# Substitutions in an antibody Fv against a phage head-tail connector protein

The target was the phage gp6-like head-tail connector protein from Lactobacillus.

Target sequence: MTLDELKTQLLQELNLDDTEENQSTLNALVEDSLSFVKDSVDSKADTEEMLQDGMFVRAVKTLATQMFYDRTLANGTSIGLRMMLSHLKGKVGSNGWLR

Starting Fv, with heavy chain (HC) and light chain (LC) each numbered sequentially: VH: QVQLVQSGAEVKKPGASVKVSCKASGYTFTSYAISWVRQAPGQGLEWMGVINGDGNAYYAQKLQGRVTMTTDTSTSTAYMELRSLRSDDTAVYYCARLKAPILDVWGQGTTVTVSS VL: DIQMTQSPSSLSASVGDRVTITCRASEDVSIFLSWYQQKPGKAPKLLIYAADKLQTGVPSRFSGSGSGTDFTLTISSLQPEDFATYYCQQNDKRQTFGQGTKLEIK

This is the structural model for those sequences.
């Protein structure tokens, strides 16, 4: 999927009012979460290639959702996110993502 | 372009309260949290707490019960109030934008001096 | 709160030296670790985030490594402007800082 498709899907999944404020906030958090999850796994990997992995997409959505409801992350990242990051790191070979 | 501008220096007596303001500009205030960090003279950075743009806050365990953080979204301003001041609360108080998980933009600092 | 311990508390080095500062968390913080530089009289400046990612505008002589509980900041070739105090900060659960490392240039 594309980044724009991910943003659209998450807005719908969260059942948010389709306001300019909600779109602007969620889009920024998706971009930030994508950068963070990608950097946690393999910062040099191709983003479009990583977006084809269902668990990568779920990790980005999970982090963005958590930040949407709590920008502080004061209670830490979810156990599910940590498990997904660990699994995704297992897909990084000696030559990078899925190599 | 992103800026956090803090209120001016304060001198307080023990037992008083202080409220420091932090005015944000150059971004959508409610999209990011604000952290508060203090630094006593010659000492390290001490995290005090964090507040969402919608007013939900979490405080450092050491300060729980003495600190209140609030926001005013109409003025894009965060506030930190520290009550029952003691001399060891003398510090520079910083606000910083939390672009979770990083503190990417910092205010200039507010010196609070607590002396009898 | 998660405790962050930096080592050493201070060090002296010469221009051109390779400098290493370590940070240890009391519990696993994954990669949620940042490094800050603070010069006297100024607010801290973000150097490294996500354990090893260089913030925009930070010179490439700075690098970070580690995950879990043990983290390292490295300056590959020390410059005169690198005289400062360096702090690690965990941002996994609440946000706590290490006590700082004061870097003095000989």
């Amino acid at each position: 999927m594309t980044l724009d498709e991910l943003k659209t899907q998450l807005l719908q999944e969260l059942n948010l009012d389709d306001t300019e404020e909600n779109q602007s906030t969620l889009n920024a958090l998706v971009e930030d979460s994508l950068s963070f999850v990608k950097d946690s796994v393999d910062s040099k990997a191709d983003t479009e290639e990583m977006l084809q992995d269902g668990m990568f997409v779920r990790a980005v959505k999970t982090l963005a959702t958590q930040m949407f409801y709590d920008r502080t992350l004061a209670n830490g990242t979810s156990i599910g996110l940590r498990m997904m990051l660990s699994h995704l790191k297992g897909k990084v070979g000696s030559n990078g993502w899925l190599r | 372009q992103v800026q956090l501008v803090q209120s001016g220096a304060e001198v307080k007596k023990p037992g008083a309260s202080v409220k420091v303001s932090c005015k944000a500009s150059g971004y959508t205030f409610t999209s990011y949290a604000i952290s508060w960090v203090r630094q006593a003279p010659g000492q390290g950075l001490e995290w005090m707490g964090v507040i969402n743009g919608d007013g939900n806050a979490y405080y450092a365990q050491k300060l729980q019960g003495r600190v209140t953080m609030t926001t005013d979204t109409s003025t894009s301003t965060a506030y930190m109030e520290l009550r029952s001041l003691r001399s060891d609360d003398t510090a520079v108080y910083y606000c910083a934008r939390l672009k979770a998980p990083i503190l990417d933009v910092w205010g200039q600092g507010t010196t609070v001096t607590v002396s009898s | 709160d998660i405790q962050m311990t930096q080592s050493p508390s201070s060090l002296s080095a010469s221009v051109g030296d390779r400098v290493t500062i370590t940070c240890r968390a009391s519990e696993d913080v994954s990669i949620f670790l940042s490094w800050y530089q603070q010069k006297p009289g100024k607010a801290p400046k973000l150097l490294i985030y996500a354990a090893d990612k260089l913030q925009t505008g930070v010179p490439s002589r700075f690098s970070g490594s580690g995950s879990g509980t043990d983290f390292t900041l490295t300056i590959s070739s020390l410059q005169p402007e690198d005289f400062a105090t360096y702090y690690c900060q965990q941002n996994d659960k609440r946000q706590t800082f290490g006590q700082g490392t004061k870097l003095e240039i000989k």

All structures and binding outcomes here were computed, and only experiments could confirm them.

## 1. LC D92L

LC D92, in CDR-L3, formed a salt bridge with target R82 and a backbone hydrogen bond with target G76. With leucine there, engagement with the target was predicted to be preserved, and the starting design remained the current lead.

Leucine lay against target R82 and bonded through its backbone to target T77, while LC F32 reached target L85. The new packing may have offset the lost charge pair.

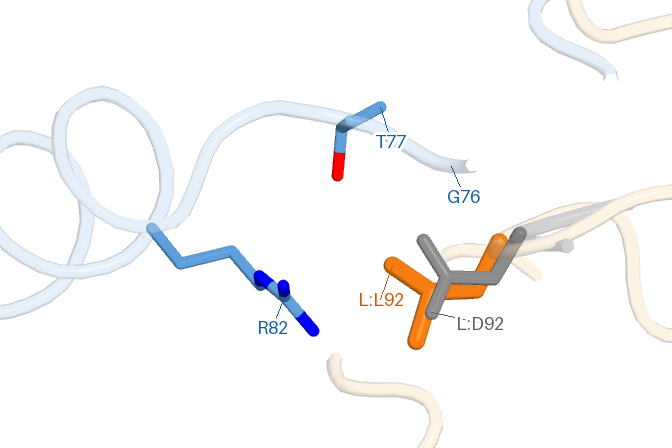
LC D92L beside target G76, T77 and R82, with the old side chain gray, the new one orange and target residues blue. The close-ups each come from a single predicted structure, whose polar contacts are dashed; only those that persist from model to model count as bonds in the text.

## 2. LC K93L

The neighboring LC K93 only grazed the target loop at A74, N75 and G76. Versus the current lead, the leucine mutant was predicted to be the weaker binder and was dropped.

It could not be placed reliably on the target, so no contacts were available to explain the loss.

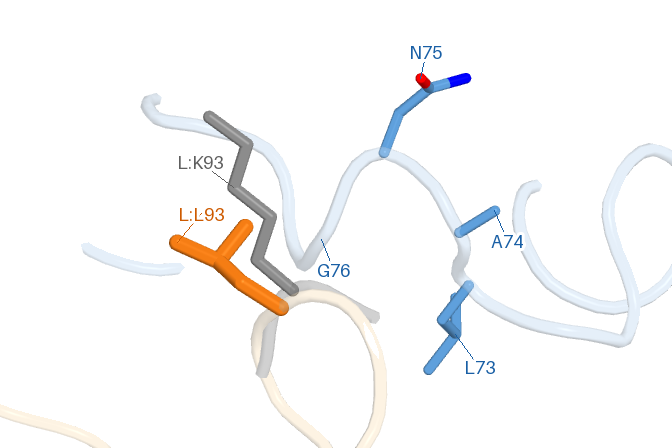
LC K93L beside target L73, A74, N75 and G76.

## 3. HC S31Y

HC S31, in CDR-H1, held target R71 through a backbone hydrogen bond. The computed binding outlook for tyrosine was positive, and this mutant became the current lead.

Tyrosine kept that bond and laid its ring against target S24, T25 and A28. It probably helped by covering helix surface beyond the reach of serine.

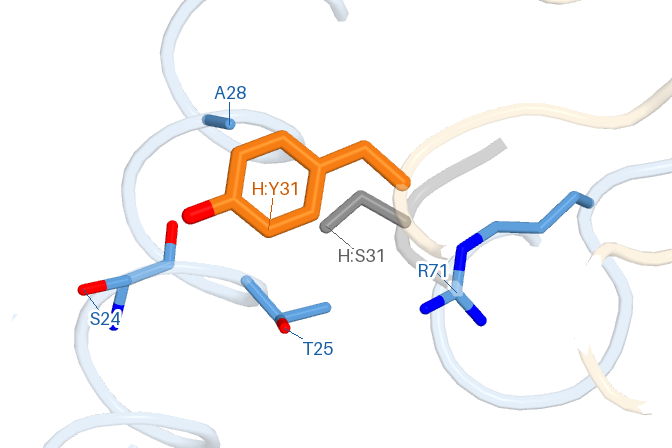
HC S31Y with target S24, T25, A28 and R71.

## 4. HC Y32F and HC A33G

HC Y32 touched and hydrogen-bonded to target D32, while HC A33 rested against target R71 and T72. Relative to the current lead, the two substitutions made the Fv a far poorer predicted binder and were rejected.

No dependable model of the complex emerged. Phenylalanine lacks the bonding hydroxyl, and glycine removes a methyl group and loosens the backbone, so either or both could have been responsible.

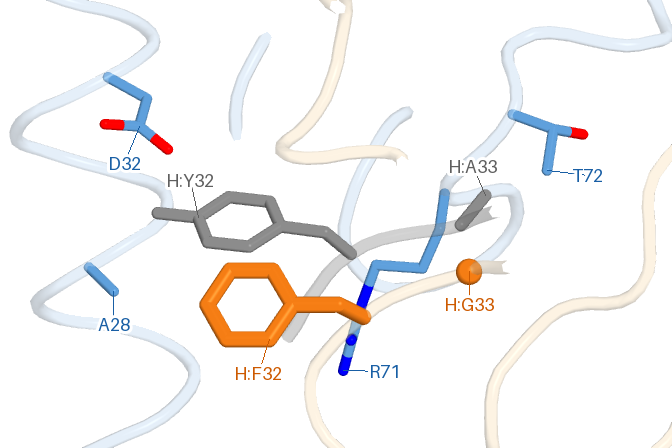
HC Y32F and HC A33G with target A28, D32, R71 and T72.

## 5. LC R94W

LC R94 lay against target A74, and their backbones shared a hydrogen bond. With tryptophan there, engagement was predicted to be impaired, so arginine stayed.

Tryptophan still touched target A74, but the bond disappeared, as did the HC A33 contacts and the bond from HC N52 to target D70. The bulky ring may have shifted the target loop against both chains.

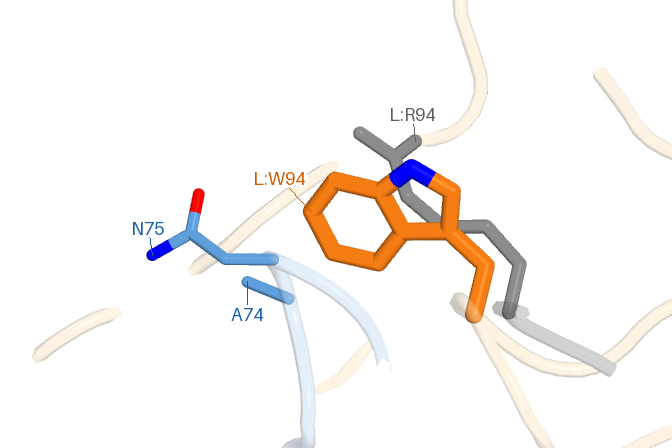
LC R94W near target A74 and N75.

## 6. HC T30M

HC T30 used its backbone to hydrogen-bond to target R71. The methionine mutant was modelled as about equal in binding to the current lead and was not adopted.

The bond persisted and methionine added no contact, which suggested that this side chain mattered little.

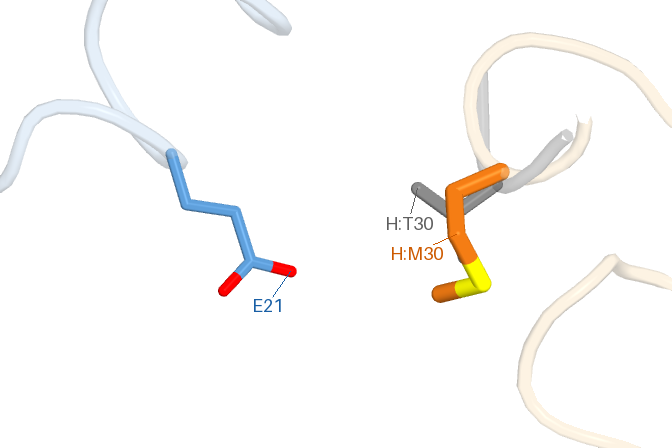
HC T30M near target E21.

## 7. HC P101F

HC P101, in CDR-H3, touched only target F36. For phenylalanine, the predicted binding outlook was positive, and the substitution joined the current lead.

The ring contacted target F36, L63, L73 and T77, while HC A100 gave up its contact with target L73. A large aromatic side chain probably filled this mostly hydrophobic patch more fully than proline had.

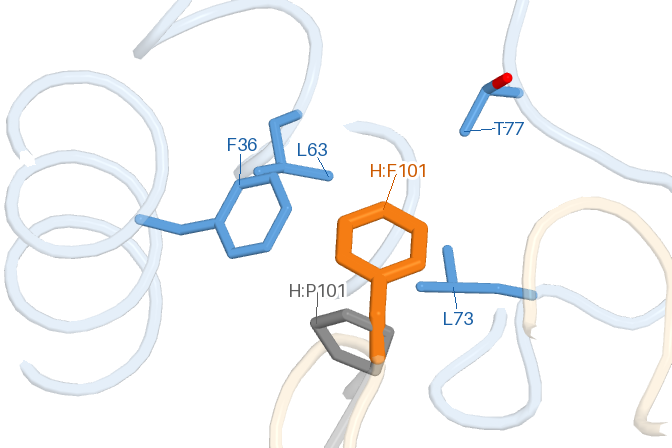
HC P101F with target F36, L63, L73 and T77.

## 8. LC D92W

LC D92 still formed its salt bridge with target R82. The tryptophan mutant was computed to bind worse than the current lead and was set aside.

The indole leaned on target T77 and R82 without pairing charges. Since leucine had been tolerated, the cost may have come from losing the bridge while also accommodating a large, rigid ring.

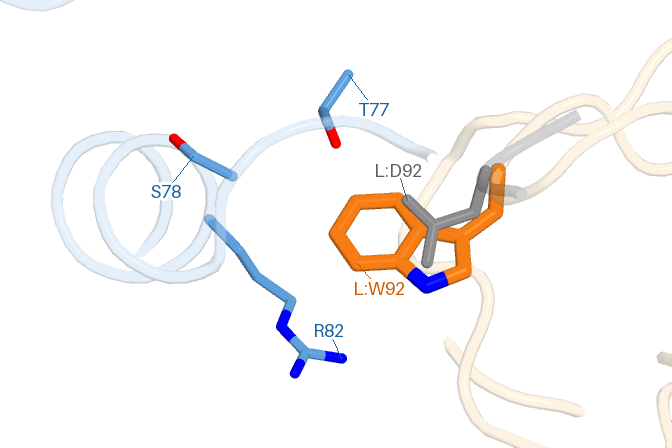
LC D92W with target T77, S78 and R82.

## 9. HC N52S and LC K93G

HC N52, in CDR-H2, hydrogen-bonded to target D70 and the backbone of target R71 and T72, while LC K93 skimmed target A74 to G76. Together, the substitutions made the Fv a better predicted binder than the current lead, and both were carried forward.

Serine kept only a contact with target R71, and glycine hardly met the target. LC D92 gained contact with target G76, and LC Y49 with target D39. Glycine may have let CDR-L3 settle more closely, although this mutant alone could not separate the two effects.

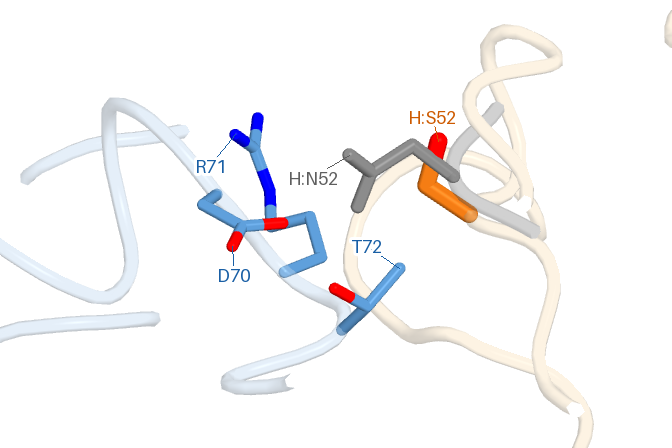
HC N52S with target D70, R71 and T72.

## 10. LC S30Q and LC Y49N

LC S30, in CDR-L1, touched target R82, and the framework residue LC Y49 hydrogen-bonded to target D39. With both substitutions, engagement was expected to be preserved, and the current lead stood.

Glutamine added a hydrogen bond to the backbone of target R82, whereas the short asparagine made no lasting target contact. A gain and a loss may have cancelled.

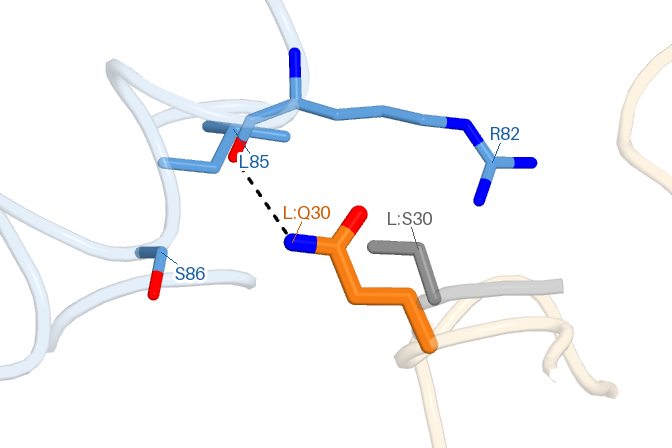
LC S30Q with target R82, L85 and S86.

## 11. LC I31R and LC G93I

LC I31 sat against target F36 and S40, and LC G93 lightly brushed target L73 to G76. Versus the current lead, this double mutant was the weaker predicted binder and was discarded.

Arginine scarcely reached target S40 and left target F36, while isoleucine gained no firm contact. LC A50 also lost target F36. Poorer cover of that ring, lost glycine flexibility, or both could explain the result.

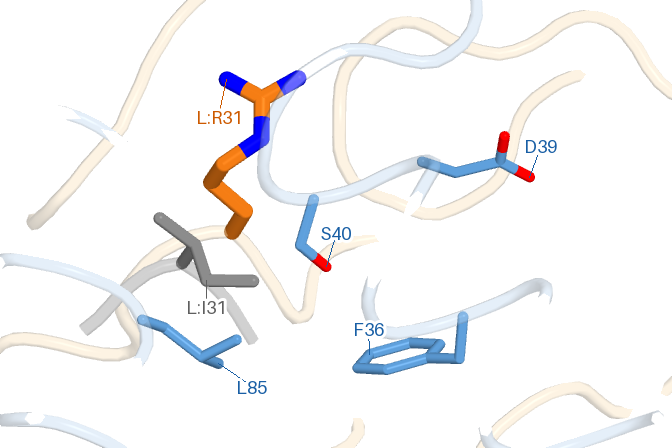
LC I31R with target F36, D39, S40 and L85.

## 12. LC D92A

By now LC D92 touched target G76 and T77, hydrogen-bonded to the latter's side chain and backbone, and paired with target R82. The computed binding outlook for alanine was negative, so aspartate stayed.

Alanine made only a backbone hydrogen bond with target T77. It probably gave up the polar network without supplying the packing that leucine had offered in the starting design.

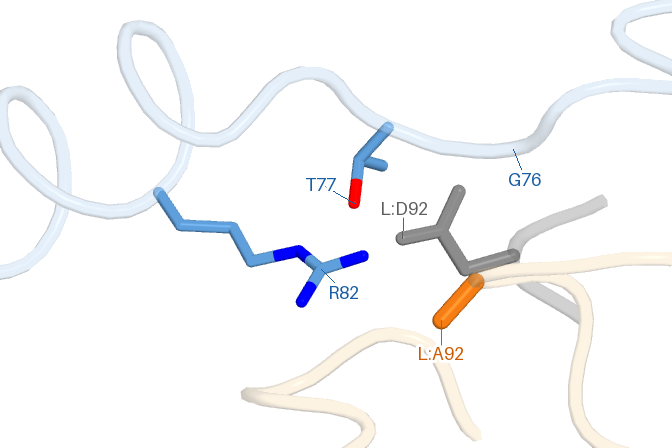
LC D92A with target G76, T77 and R82.

## 13. LC S30D

LC S30 rested against target R82. The aspartate mutant was predicted to bind worse than the current lead and was not kept.

Aspartate came near target R82 and K89 but formed no salt bridge. LC D28 lost its bond to target R82, and LC I31 and A50 both lost target F36. A carboxylate is costly to strip of water, and without a well-placed partner it may have displaced CDR-L1.

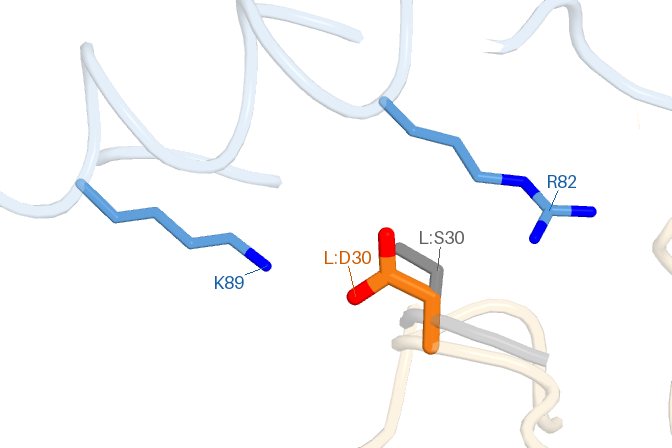
LC S30D near target R82 and K89.

## 14. HC K99R

HC K99, in CDR-H3, formed a salt bridge with target D32. Relative to the current lead, arginine gave an equivalent predicted binder, and lysine was retained.

Arginine made the same contact and bridge, suggesting that the positive charge mattered more than the group carrying it.

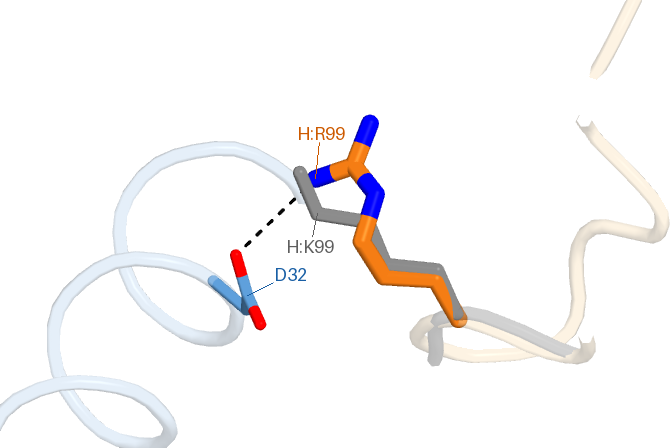
HC K99R with target D32.

## 15. LC K53N

LC K53, in CDR-L2, touched target D39 and S40, bonded to the backbone of the former, and lay close to target K89. With asparagine there, engagement was predicted to be enhanced, and this mutant became the current lead.

Asparagine kept both the bond and the contact with target D39. The likely benefit was relief of repulsion between the two lysines.

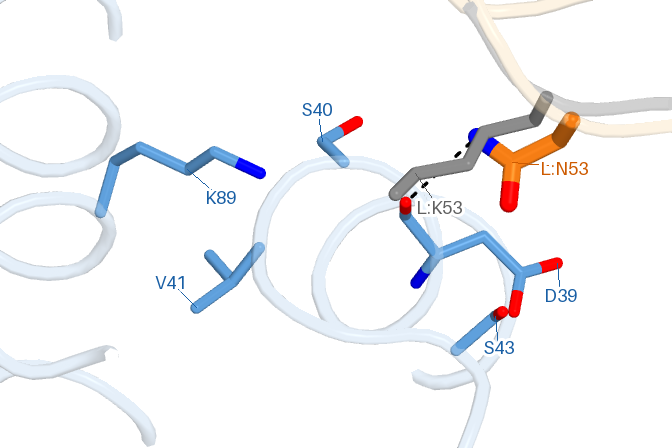
LC K53N with target D39, S40, V41, S43 and K89.

## 16. HC S52N

HC S52 touched target R71, and this substitution restored the original asparagine. The mutant was modelled as binding about as well as the current lead, so serine stayed.

Asparagine added contact with target T72 but did not recover its earlier hydrogen bonds. The tie suggested that LC K93G had driven the gain in mutant 9, though the background had since changed.

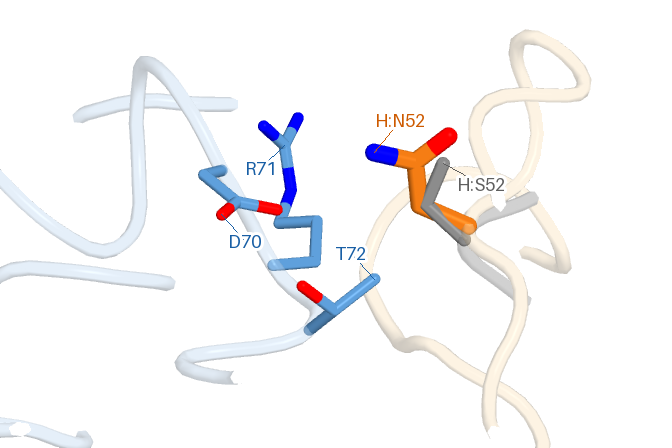
HC S52N with target D70, R71 and T72.

## 17. HC L98R

HC L98, in CDR-H3, leaned against target T72. The predicted binding outlook for arginine was neutral, and the current lead was unchanged.

Arginine hydrogen-bonded to the backbone of target T72, and LC F32 picked up target R82. A polar contact apparently replaced a nonpolar one of similar value.

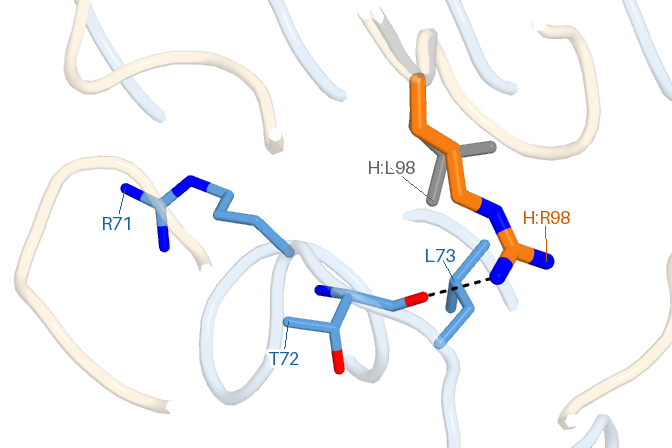
HC L98R with target R71, T72 and L73.

## 18. HC I102W and LC D92W

HC I102 made only glancing contact with target F36, while LC D92 held target G76, T77 and R82. The double tryptophan mutant was computed to bind far worse than the current lead and was rejected.

HC W102 met target F36, but LC W92 kept only a contact with target R82. Its salt bridge was gone, as was the one between HC K99 and target D32. LC D92W had already been unfavorable alone, and the second ring may have added to the cost by disturbing CDR-H3.

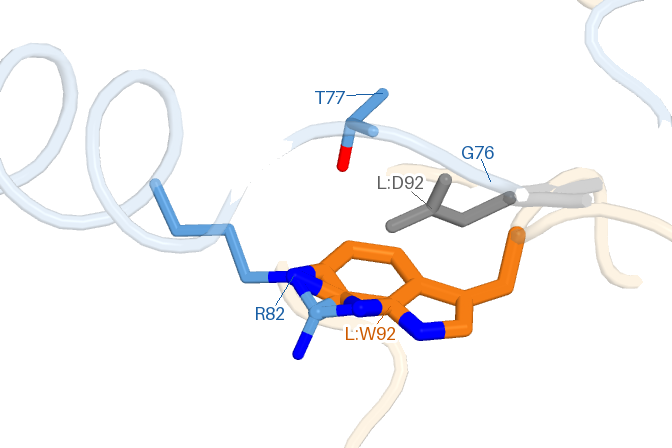
LC D92W with target G76, T77 and R82.

## The final design

The best design was mutant 15, which carried HC S31Y, N52S and P101F with LC K53N and K93G. It was predicted to bind far better than the starting Fv, and its interface was modelled with confidence.

Final sequence: VH: QVQLVQSGAEVKKPGASVKVSCKASGYTFTYYAISWVRQAPGQGLEWMGVISGDGNAYYAQKLQGRVTMTTDTSTSTAYMELRSLRSDDTAVYYCARLKAFILDVWGQGTTVTVSS VL: DIQMTQSPSSLSASVGDRVTITCRASEDVSIFLSWYQQKPGKAPKLLIYAADNLQTGVPSRFSGSGSGTDFTLTISSLQPEDFATYYCQQNDGRQTFGQGTKLEIK

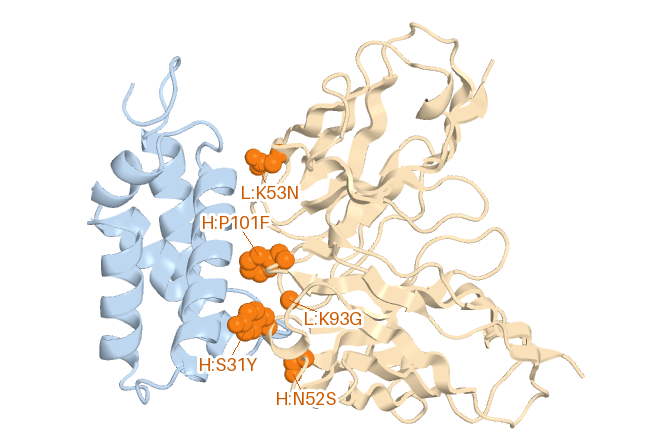
The final complex, with the target pale blue, the binder pale orange and side chains that differ from the start as orange spheres.

## What this target wanted from a binder

The predictions favored aromatic side chains at two sites: tyrosine at HC 31 against target S24, T25 and A28, and phenylalanine at HC 101 against target F36, L63, L73 and T77. The nonpolar LC I31, F32 and A50 completed the cover of target F36.

Around that core, they favored matched polar groups. Target D32 paired with lysine or arginine at HC 99 and hydrogen-bonded to HC Y32. Target T77 and R82 suited aspartate at LC 92, although leucine was tolerated early on. Neutral asparagine was preferred to lysine at LC 53, near target K89, and glycine appeared to suit LC 93. HC 30, 52 and 98 accepted the alternatives tried.

The predictions disfavored tryptophan at LC 92 or 94, alanine at LC 92, leucine at LC 93 and aspartate at LC 30. They also disfavored HC Y32F with A33G, and LC I31R with G93I, each tested only as a pair. Added bulk tended to help where it reached more target surface and left the surrounding hydrogen bonds and salt bridges intact.